# Changes to an antibody Fv against a DUF6894 protein

The target was a DUF6894 domain-containing protein from Mesorhizobium alhagi, and the sequence used may represent just one domain.

Target sequence: MPRYFYDLESNGQIVLDKEGLDLAGIDAARDEAIDALTTMFPELVADTDRRALAANVRGETGSLLFKVFLTIEVIRAH

Starting heavy and light variable domains: VH: QVQLKESGPGLVAPSQSLSITCTVSGLLFAFYTWNWVRQPPGKGLEWLGMIQPFGNTAYNSTLKSRLSISKDNSKSQIFLKMNSLQTIDDARYYCVRLGNSPNDPSYWGQGTLVTVSA VL: QAVVTQESALTTSPGETVTLTCRSSTGAVTTRHLVNWVQEKPDHLFTGLIGATSNRFPGVPARFSGSLIGDKAALTITGAQTEDEAIYFCALYNINSLVFGGGTKLTVL

Predicted starting complex, target first:
């Protein structure tokens, strides 16, 4: 099974994943990134109009395969 | 498939420090807030502190001066250090993820018993 | 710091509906408290039931439900069973803190 690495990014901070997960393929890797990001959202500090997280998913070679963003923005009507 | 395993000293002499390690497997460790909780014999649960994904910590205010929580994302480990133990610190110590959704359920370690004795 | 209060003990019978409550000393319990419910059975067996007020975790029987009732969080067991005899804790999250209630011993006779 391929191994995928999930770097966590928010507001310019990056936490590198050195362990990784073995998953069935790239669709499973995308779904895992989505699930992990949505897990974080209820516990985020929410005192701004924009909150954003990213999972940067890398393959076994270390190359970036894709990114998943989770963003909430408050857009004020005027 | 998710496992939380606490490893601690069992017995600690009075006035000494406690160090407990929680090893996590089966999920993307760095994405989660991790909690330390204890239960003294015959008593309820007491939250000790937490560590958030980017390393920020928070502590039970009554214990804060004696506690330090850290983690190593590369080993999927959370560490609890507690100073100046006395017999009132006898308890089973747990690492815990308190979940928020069906895709993020709660996980409890089995706990490690800590006894403070001369 | 907040004190979270639960009934110390409740008794019910098989088939009955029972509601356990969780109150905060600092004011009304809201969805931002991410109320968690956990069950303790003998030999220190802790099982998560509900998170974020009302979200039942996988494998938890449908008879367990979480809600807000007035200013309190509530765990309702609709059709209690003898295996539901346990101690139930609630936990209230605030930014940078977490507080457990004292626990409710539920007896099913």
């Amino acid at each position: 099974m391929p191994r995928y690495f999930y770097d966590l990014e928010s507001n310019g901070q990056i936490v590198l994943d050195k362990e990784g997960l073995d998953l069935a393929g790239i669709d499973a890797a995308r779904d895992e990134a989505i699930d992990a990001l949505t897990t974080m959202f209820p516990e985020l500090v929410a005192d701004t109009d924009r909150r954003a997280l990213a999972a940067n998913v890398r393959g076994e070679t270390g190359s970036l395969l894709f990114k998943v963003f989770l963003t909430i923005e408050v857009i004020r009507a005027h | 498939q998710v496992q939380l395993k606490e490893s601690g000293p069992g017995l600690v002499a009075p006035s000494q420090s406690l160090s407990i390690t929680c090893t996590v497997s089966g999920l993307l460790f760095a994405f989660y807030t991790w909690n330390w909780v204890r239960q003294p014999p015959g008593k309820g649960l007491e939250w000790l502190g937490m560590i958030q994904p980017f390393g920020n910590t928070a502590y039970n205010s009554t214990l804060k001066s004696r506690l330090s929580i850290s983690k190593d994302n590369s080993k999927s480990q959370i560490f609890l250090k507690m100073n100046s133990l006395q017999t009132i610190d006898d308890a089973r110590y747990y690492c815990v993820r308190l979940g928020n959704s069906p895709n993020d359920p709660s996980y409890w370690g089995q706990g490690t018993l800590v006894t403070v004795s001369a | 710091q907040a004190v979270v209060t639960q009934e110390s003990a409740l008794t019910t019978s098989p088939g009955e509906t029972v509601t356990l409550t969780c109150r905060s000393s600092t004011g009304a319990v809201t969805t931002r408290h991410l109320v968690n419910w956990v069950q303790e059975k003998p030999d220190h067996l802790f099982t998560g039931l509900i998170g974020a007020t009302s979200n039942r975790f996988p494998g938890v029987p449908a008879r367990f439900s979480g809600s807000l009732i007035g200013d309190k969080a509530a765990l309702t067991i609709t059709g209690a069973q003898t295996e539901d005899e346990a101690i139930y804790f609630c936990a209230l999250y605030n930014i940078n803190s977490l507080v457990f209630g004292g626990g409710t011993k539920l007896t099913v006779l």

The site combined a helix running through target E32, A36, T39, M40 and E43 with strand residues such as Y6, L8, L53 and A55, and a loop bearing E19 and L21. The starting Fv met it mostly through the heavy chain, with light L34 and I95 against target P42 and V45. Numbering is sequential along each chain.

All complexes here were modelled, so every structure and outcome is a prediction, not a measurement. Each mutant was made from, and compared with, the best design so far, called the incumbent.

## Heavy D104N

Heavy D104, in CDR-H3, rested against target T39. With asparagine there, the modelled interface improved, and the mutant became the incumbent.

The amide hydrogen-bonded to T39, although target E43 lost a salt bridge from heavy R97 and a hydrogen bond from heavy N100. Removing a negative charge near target E32 and D35 probably helped.

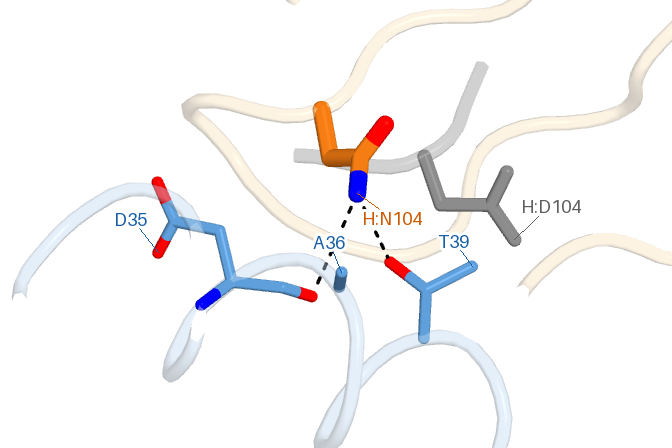
Heavy D104N near target D35, A36 and T39, with the old side chain gray, the new one orange and target residues blue. In every panel, a dashed line is a polar contact in that particular model; the description keeps to bonds found in a majority of the models.

## Heavy F31Y

In CDR-H1, heavy F31 lay among target Y6, L8, A36, L37, M40 and A55. Tyrosine left the modelled interface about level, and the change was not kept.

The ring held the same neighbours and added hydrogen bonds to the backbone of target Y6 and D7. These may only have repaid the cost of stripping water from a hydroxyl.

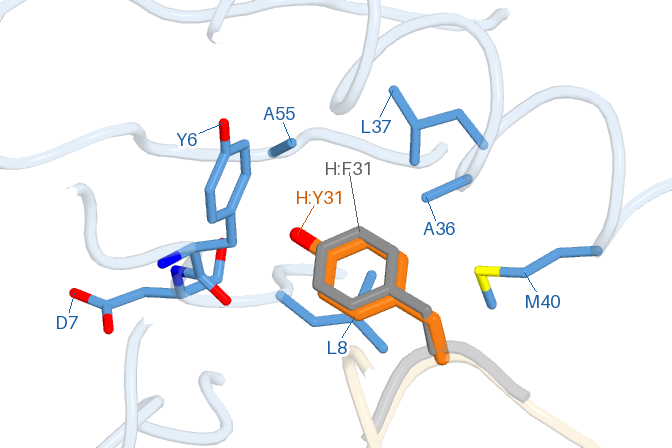
Heavy F31Y among target Y6, D7, L8, A36, L37, M40 and A55.

## Heavy F54L

Heavy F54, in CDR-H2, lay across target L8, S10, Q13 and V15. Changing it to leucine improved the modelled interface and gave a new incumbent.

Leucine settled against target M40, E43, R50 and L53, and its backbone bonded to E43. Heavy N56 also gained hydrogen bonds to E43, and the heavy F31 backbone gained one to target T39, while those from heavy T33 and N104 disappeared. The smaller side chain apparently let the loop sit better against the helix.

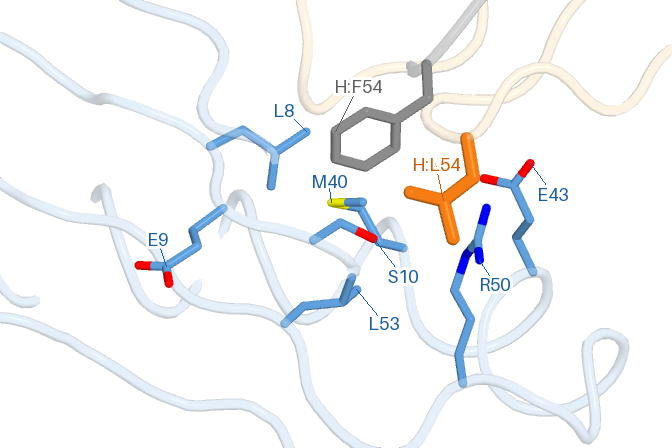
Heavy F54L with target L8, S10, M40, E43, R50 and L53.

## Heavy N104E

Heavy N104 by now only grazed target T39. The modelled interface deteriorated sharply with glutamate, which was discarded.

The new carboxylate sat close to target E32 and D35, and backbone bonds from heavy F31 and N56 were lost. Repulsion between like charges is the likely cause, consistent with the earlier gain from removing aspartate.

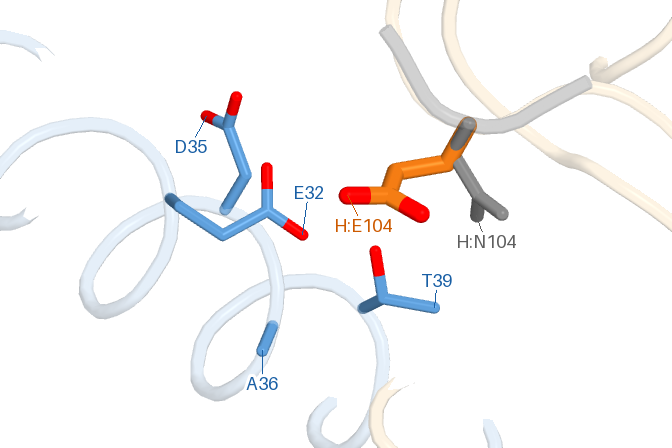
Heavy N104E beside target E32, D35, A36 and T39.

## Heavy G26L

Heavy G26, in CDR-H1, hydrogen-bonded through its backbone to target E19. Leucine brought a large deterioration in the modelled interface, so glycine stayed.

The bond vanished and leucine hardly reached E19. Heavy F31, Y32 and L54 also lost contacts with the target helix, despite gains on the strand and loop. Glycine may permit a backbone shape that larger residues resist.

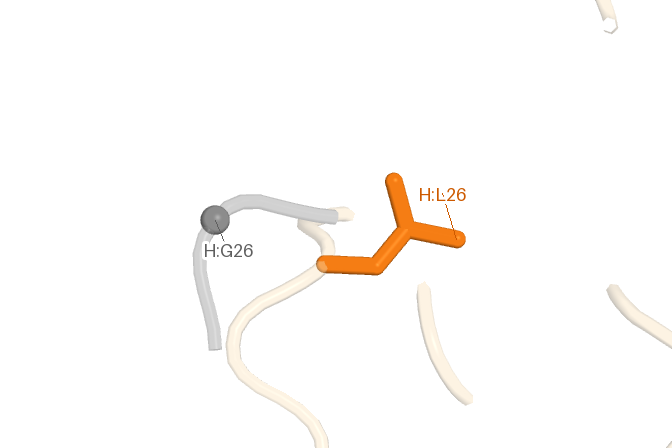
Heavy G26L, with the old binder laid onto the new pose and no target residue close enough to draw.

## Heavy L54V

Heavy L54 contacted target M40, E43, R50 and L53. When it was shortened to valine, the modelled interface deteriorated badly, and the incumbent stood.

Valine merely brushed target S10 and R51, and the backbone bonds from heavy F31 and N56 went too. Being hydrophobic was not enough: valine, which branches next to the backbone, probably lacked the reach.

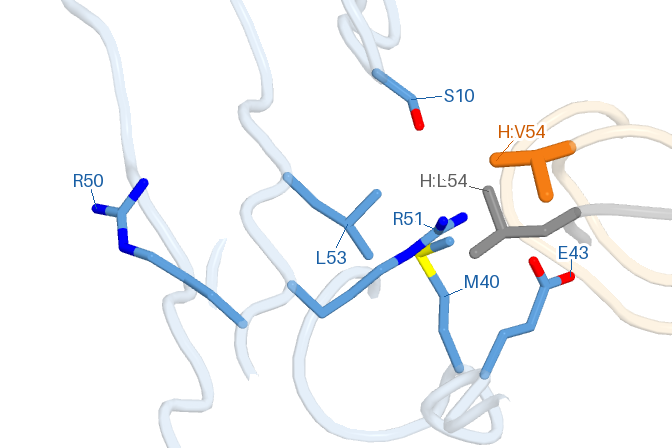
Heavy L54V with target S10, M40, E43, R50, R51 and L53.

## Heavy S101F

Heavy S101, in CDR-H3, had no lasting contact with the target. With phenylalanine the modelled interface deteriorated, and the mutant was dropped.

The ring found target T39, but heavy N56 lost its hydrogen bonds to target E43 and heavy L54 left target R50. The added bulk may have displaced more useful contacts in CDR-H2.

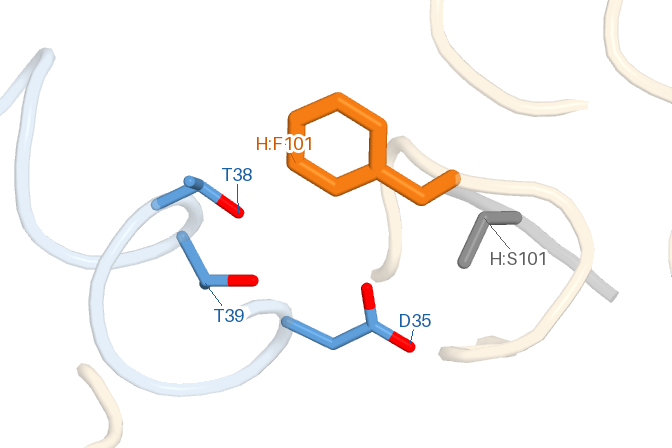
Heavy S101F near target D35, T38 and T39.

## Heavy L27S/F31Y

Heavy L27 skimmed target E19 and L21, while heavy F31 occupied the pocket around target Y6, L8 and M40. Together, serine and tyrosine improved the modelled interface, and both were carried forward.

Serine stayed marginal. Tyrosine again bonded to the backbone of target Y6 and D7, retaining the main-chain bond to T39. Heavy L28 lost touch with target E32, and heavy L54 with target R50. Shedding an exposed leucine and adding hydrogen bonds could both have helped. Neither change was tested alone on this incumbent, so the credit cannot be divided.

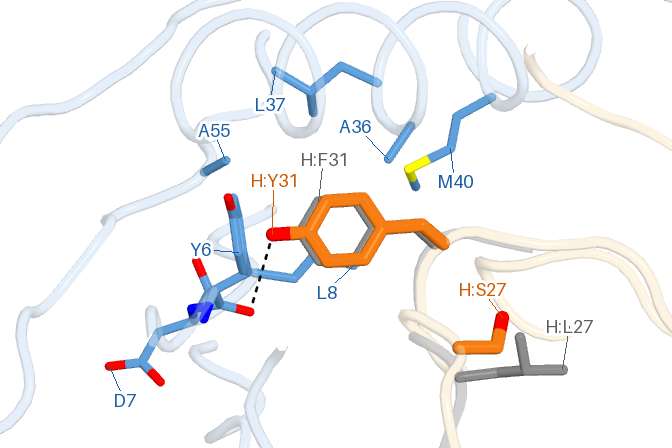
Heavy L27S/F31Y with target Y6, D7, L8, A36, L37, M40 and A55.

## Heavy L28A

Heavy L28, in CDR-H1, nestled against target Y6 and L21. Trimming it to alanine made the modelled interface deteriorate severely, and leucine was retained.

The mutant could not be placed reliably, so its contacts are unknown. A methyl group was presumably too small to cover this hydrophobic patch.

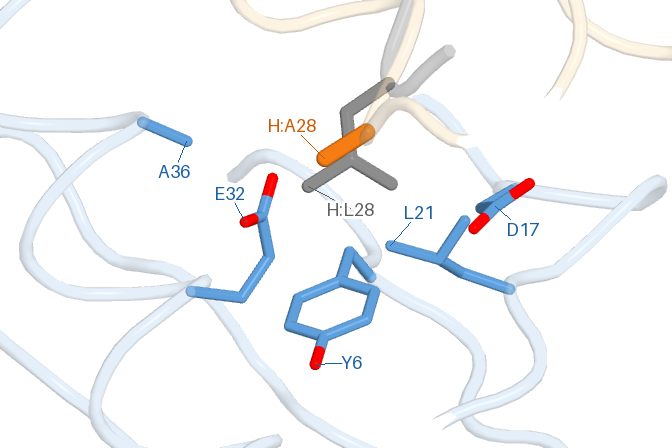
Heavy L28A with target Y6, D17, L21, E32 and A36.

## Heavy S27R

Heavy S27 sat at the fringe of target E19 and L21. A steep deterioration of the modelled interface followed the change to arginine, which was rejected.

Arginine leaned on L21 without forming a salt bridge to the acidic loop. Backbone bonds from heavy G26 and Y31 were lost, as was the contact of heavy Y32 with target A36. The long side chain may have unsettled CDR-H1.

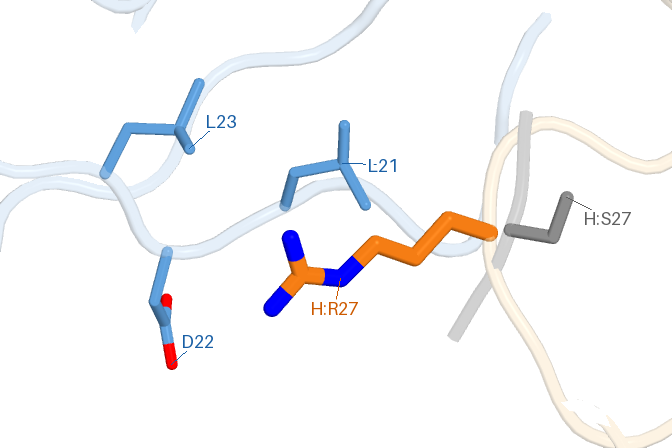
Heavy S27R beside target L21, D22 and L23.

## Heavy L54F

Heavy L54 touched target M40, E43 and L53, with a backbone bond to E43. Restoring the starting phenylalanine caused the modelled interface to deteriorate greatly, and the incumbent held.

The ring contacted target L8, S10, M40, L44 and L53. Heavy T33 and Q52 picked up bonds to E43, but those from heavy positions 54 and 56 disappeared, along with the bond from heavy Y31 to target T39. Leucine thus seemed to support an arrangement that neither valine nor phenylalanine preserved.

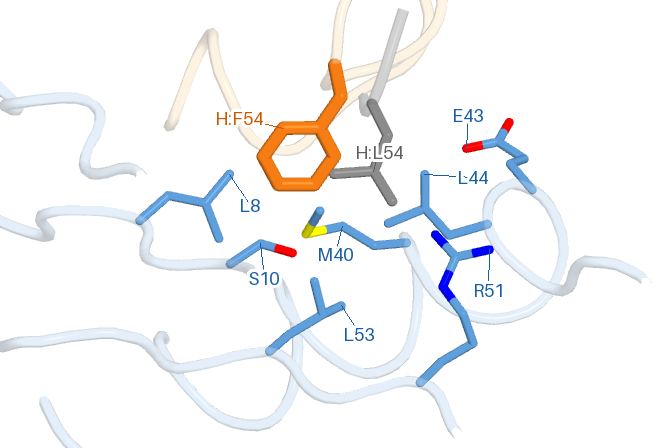
Heavy L54F with target L8, S10, M40, E43, L44 and L53.

## Heavy Y31Q

Heavy Y31 filled the pocket between target helix and strands, bonding to the backbone of Y6 and D7. With glutamine the modelled interface deteriorated drastically, so tyrosine remained.

No dependable binding geometry emerged. Glutamine can form hydrogen bonds, but probably could not replace a broad ring against these largely nonpolar walls.

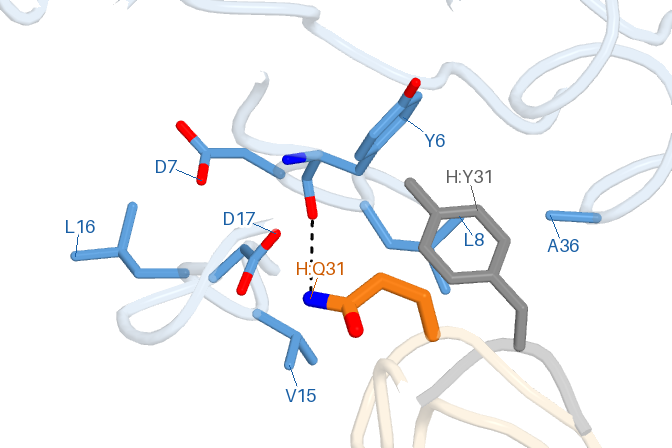
Heavy Y31Q with target Y6, D7, L8, V15, L16, D17 and A36.

## Heavy Y31W/N104Y

Heavy Y31 spanned the pocket from target Y6 to M40, whereas heavy N104 scarcely met target T39. The modelled interface deteriorated strongly with tryptophan and tyrosine in their places, and neither was kept.

The pose moved. Tryptophan reached target F41 and bonded to the Y6 backbone, but not to D7. Heavy Y104 bonded to target E32 and lay against D35, A36 and M40. Meanwhile heavy G26 lost target E19, and heavy Y32 left target A36 and T39. Either larger side chain, or both, could have forced the shift.

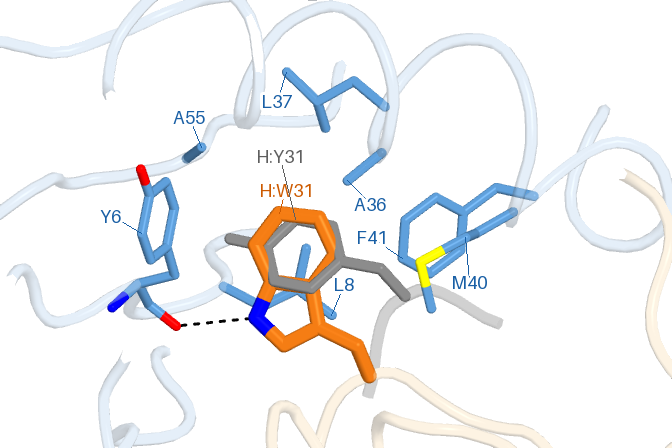
Heavy Y31W among target Y6, L8, A36, L37, M40, F41 and A55.

## Heavy G55S

Heavy G55, in CDR-H2, made only glancing contact with target E43. Serine left the modelled interface essentially unchanged and was not adopted.

It was just as peripheral to E43, suggesting room for a small side chain but little for a hydroxyl to do.

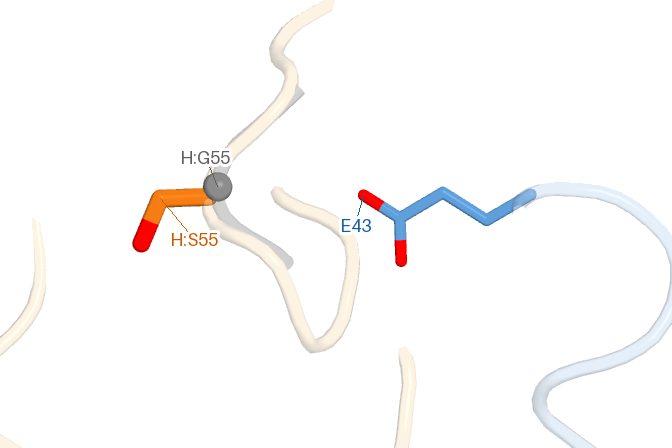
Heavy G55S beside target E43.

## Heavy G26V

Heavy G26 still made its backbone bond to target E19. On changing to valine, the modelled interface deteriorated, leaving the incumbent in place.

As with leucine, the bond was lost and heavy Y32 came away from target A36. New contacts from heavy S27 to target D17 and G20, and from heavy L28 to target E32, did not compensate. This again pointed to a loop shape that suits glycine.

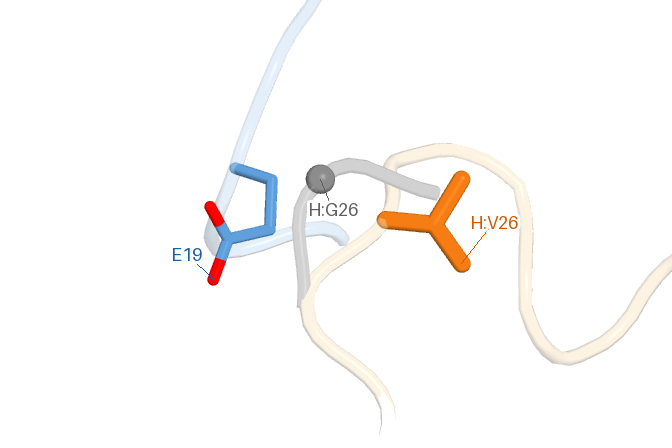
Heavy G26V near target E19, with the old binder laid onto the new pose.

## Heavy Y31A/N56Q

Heavy Y31 sat in the pocket by target L8 and L37, and heavy N56 held target E43 through both backbone and side chain. Alanine and glutamine together produced a major deterioration in the modelled interface, and the pair was set aside.

The Fv had no trustworthy placement. Emptying the pocket is a plausible cause, but lengthening the amide at heavy position 56 may also have contributed.

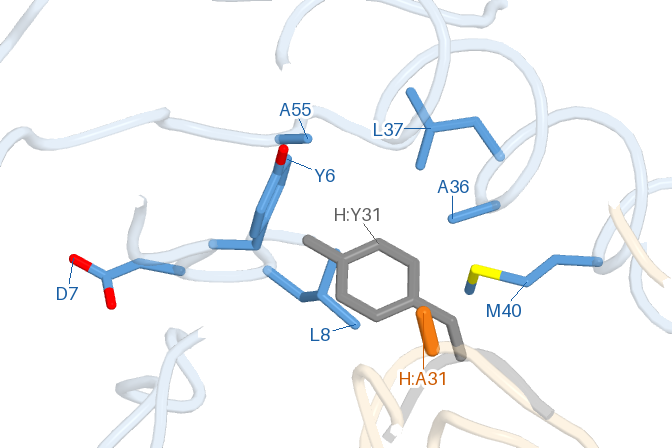
Heavy Y31A with target Y6, D7, L8, A36, L37, M40 and A55.

## Heavy Y31K

The ring of heavy Y31 was flanked by target L8, A36, L37 and M40. Lysine was not retained, because the modelled interface deteriorated heavily.

The position of the Fv was again uncertain. Despite acidic residues nearby, the pocket itself probably offered a poor home for a charged, flexible side chain.

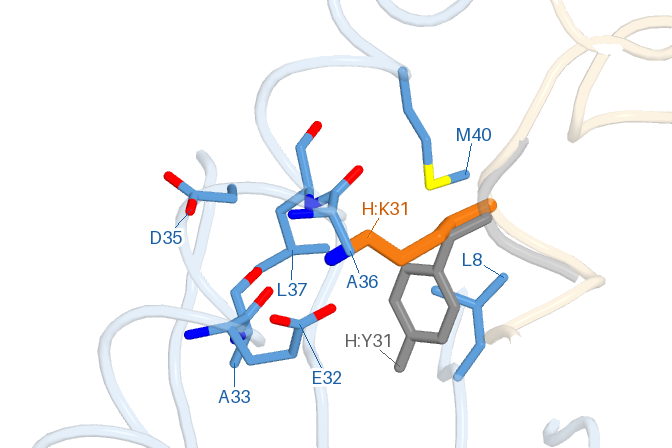
Heavy Y31K laid onto the earlier design's pose, with target L8, E32, D35, A36, L37 and M40.

## Heavy G55A

Heavy G55 lay just within reach of target E43. Alanine made no appreciable difference to the modelled interface, and glycine was kept.

The methyl group added no substantial contact. As with serine, the position appeared to tolerate a small residue without gaining from it.

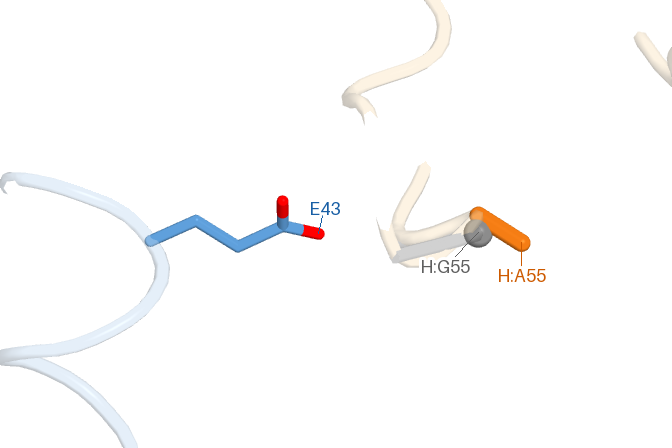
Heavy G55A beside target E43.

## The resulting design

The best design was heavy L27S/F31Y/F54L/D104N, with the light chain unchanged. Its modelled interface was confidently placed and much improved over the start.

Final sequences: VH: QVQLKESGPGLVAPSQSLSITCTVSGSLFAYYTWNWVRQPPGKGLEWLGMIQPLGNTAYNSTLKSRLSISKDNSKSQIFLKMNSLQTIDDARYYCVRLGNSPNNPSYWGQGTLVTVSA VL: QAVVTQESALTTSPGETVTLTCRSSTGAVTTRHLVNWVQEKPDHLFTGLIGATSNRFPGVPARFSGSLIGDKAALTITGAQTEDEAIYFCALYNINSLVFGGGTKLTVL

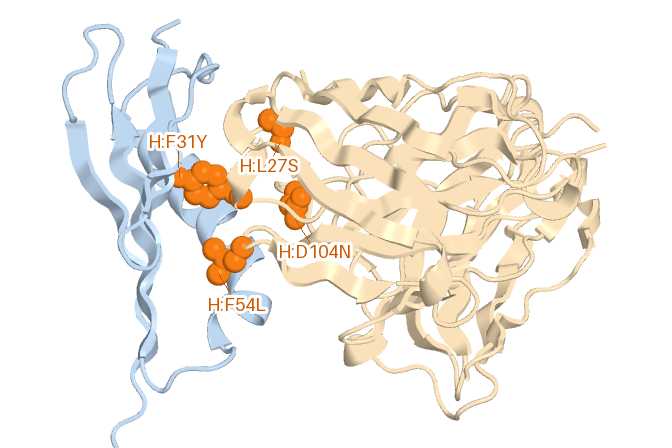
The whole final complex, with the target pale blue, the binder pale orange and side chains that differ from the start as orange spheres.

## What the target wants from a binder

The predictions favored an interface carried by CDR-H1 and CDR-H2. At its centre, heavy position 31 needed an aromatic ring in the pocket formed by target Y6, L8, A36, L37, M40 and A55. Phenylalanine and tyrosine were comparable in the direct test, with tyrosine also bonding to the strand backbone. Beside it, heavy L28 supplied hydrophobic bulk against target Y6 and L21, and glycine at heavy position 26 preserved the backbone bond to target E19.

In CDR-H2, the models preferred leucine at heavy position 54, against target M40 and L53, accompanied by hydrogen bonds from its backbone and heavy N56 to target E43. Heavy Y32, Q52, P53 and N73 added contacts but were never varied. Heavy position 55 accepted glycine, serine or alanine.

The predictions argued against acidic residues at heavy position 104 near target E32 and D35, glutamine or lysine in the aromatic pocket, and added bulk at heavy positions 26, 27 and 101. New contacts generally failed to pay when they came at the expense of the backbone hydrogen bonds to target E19, T39 and E43.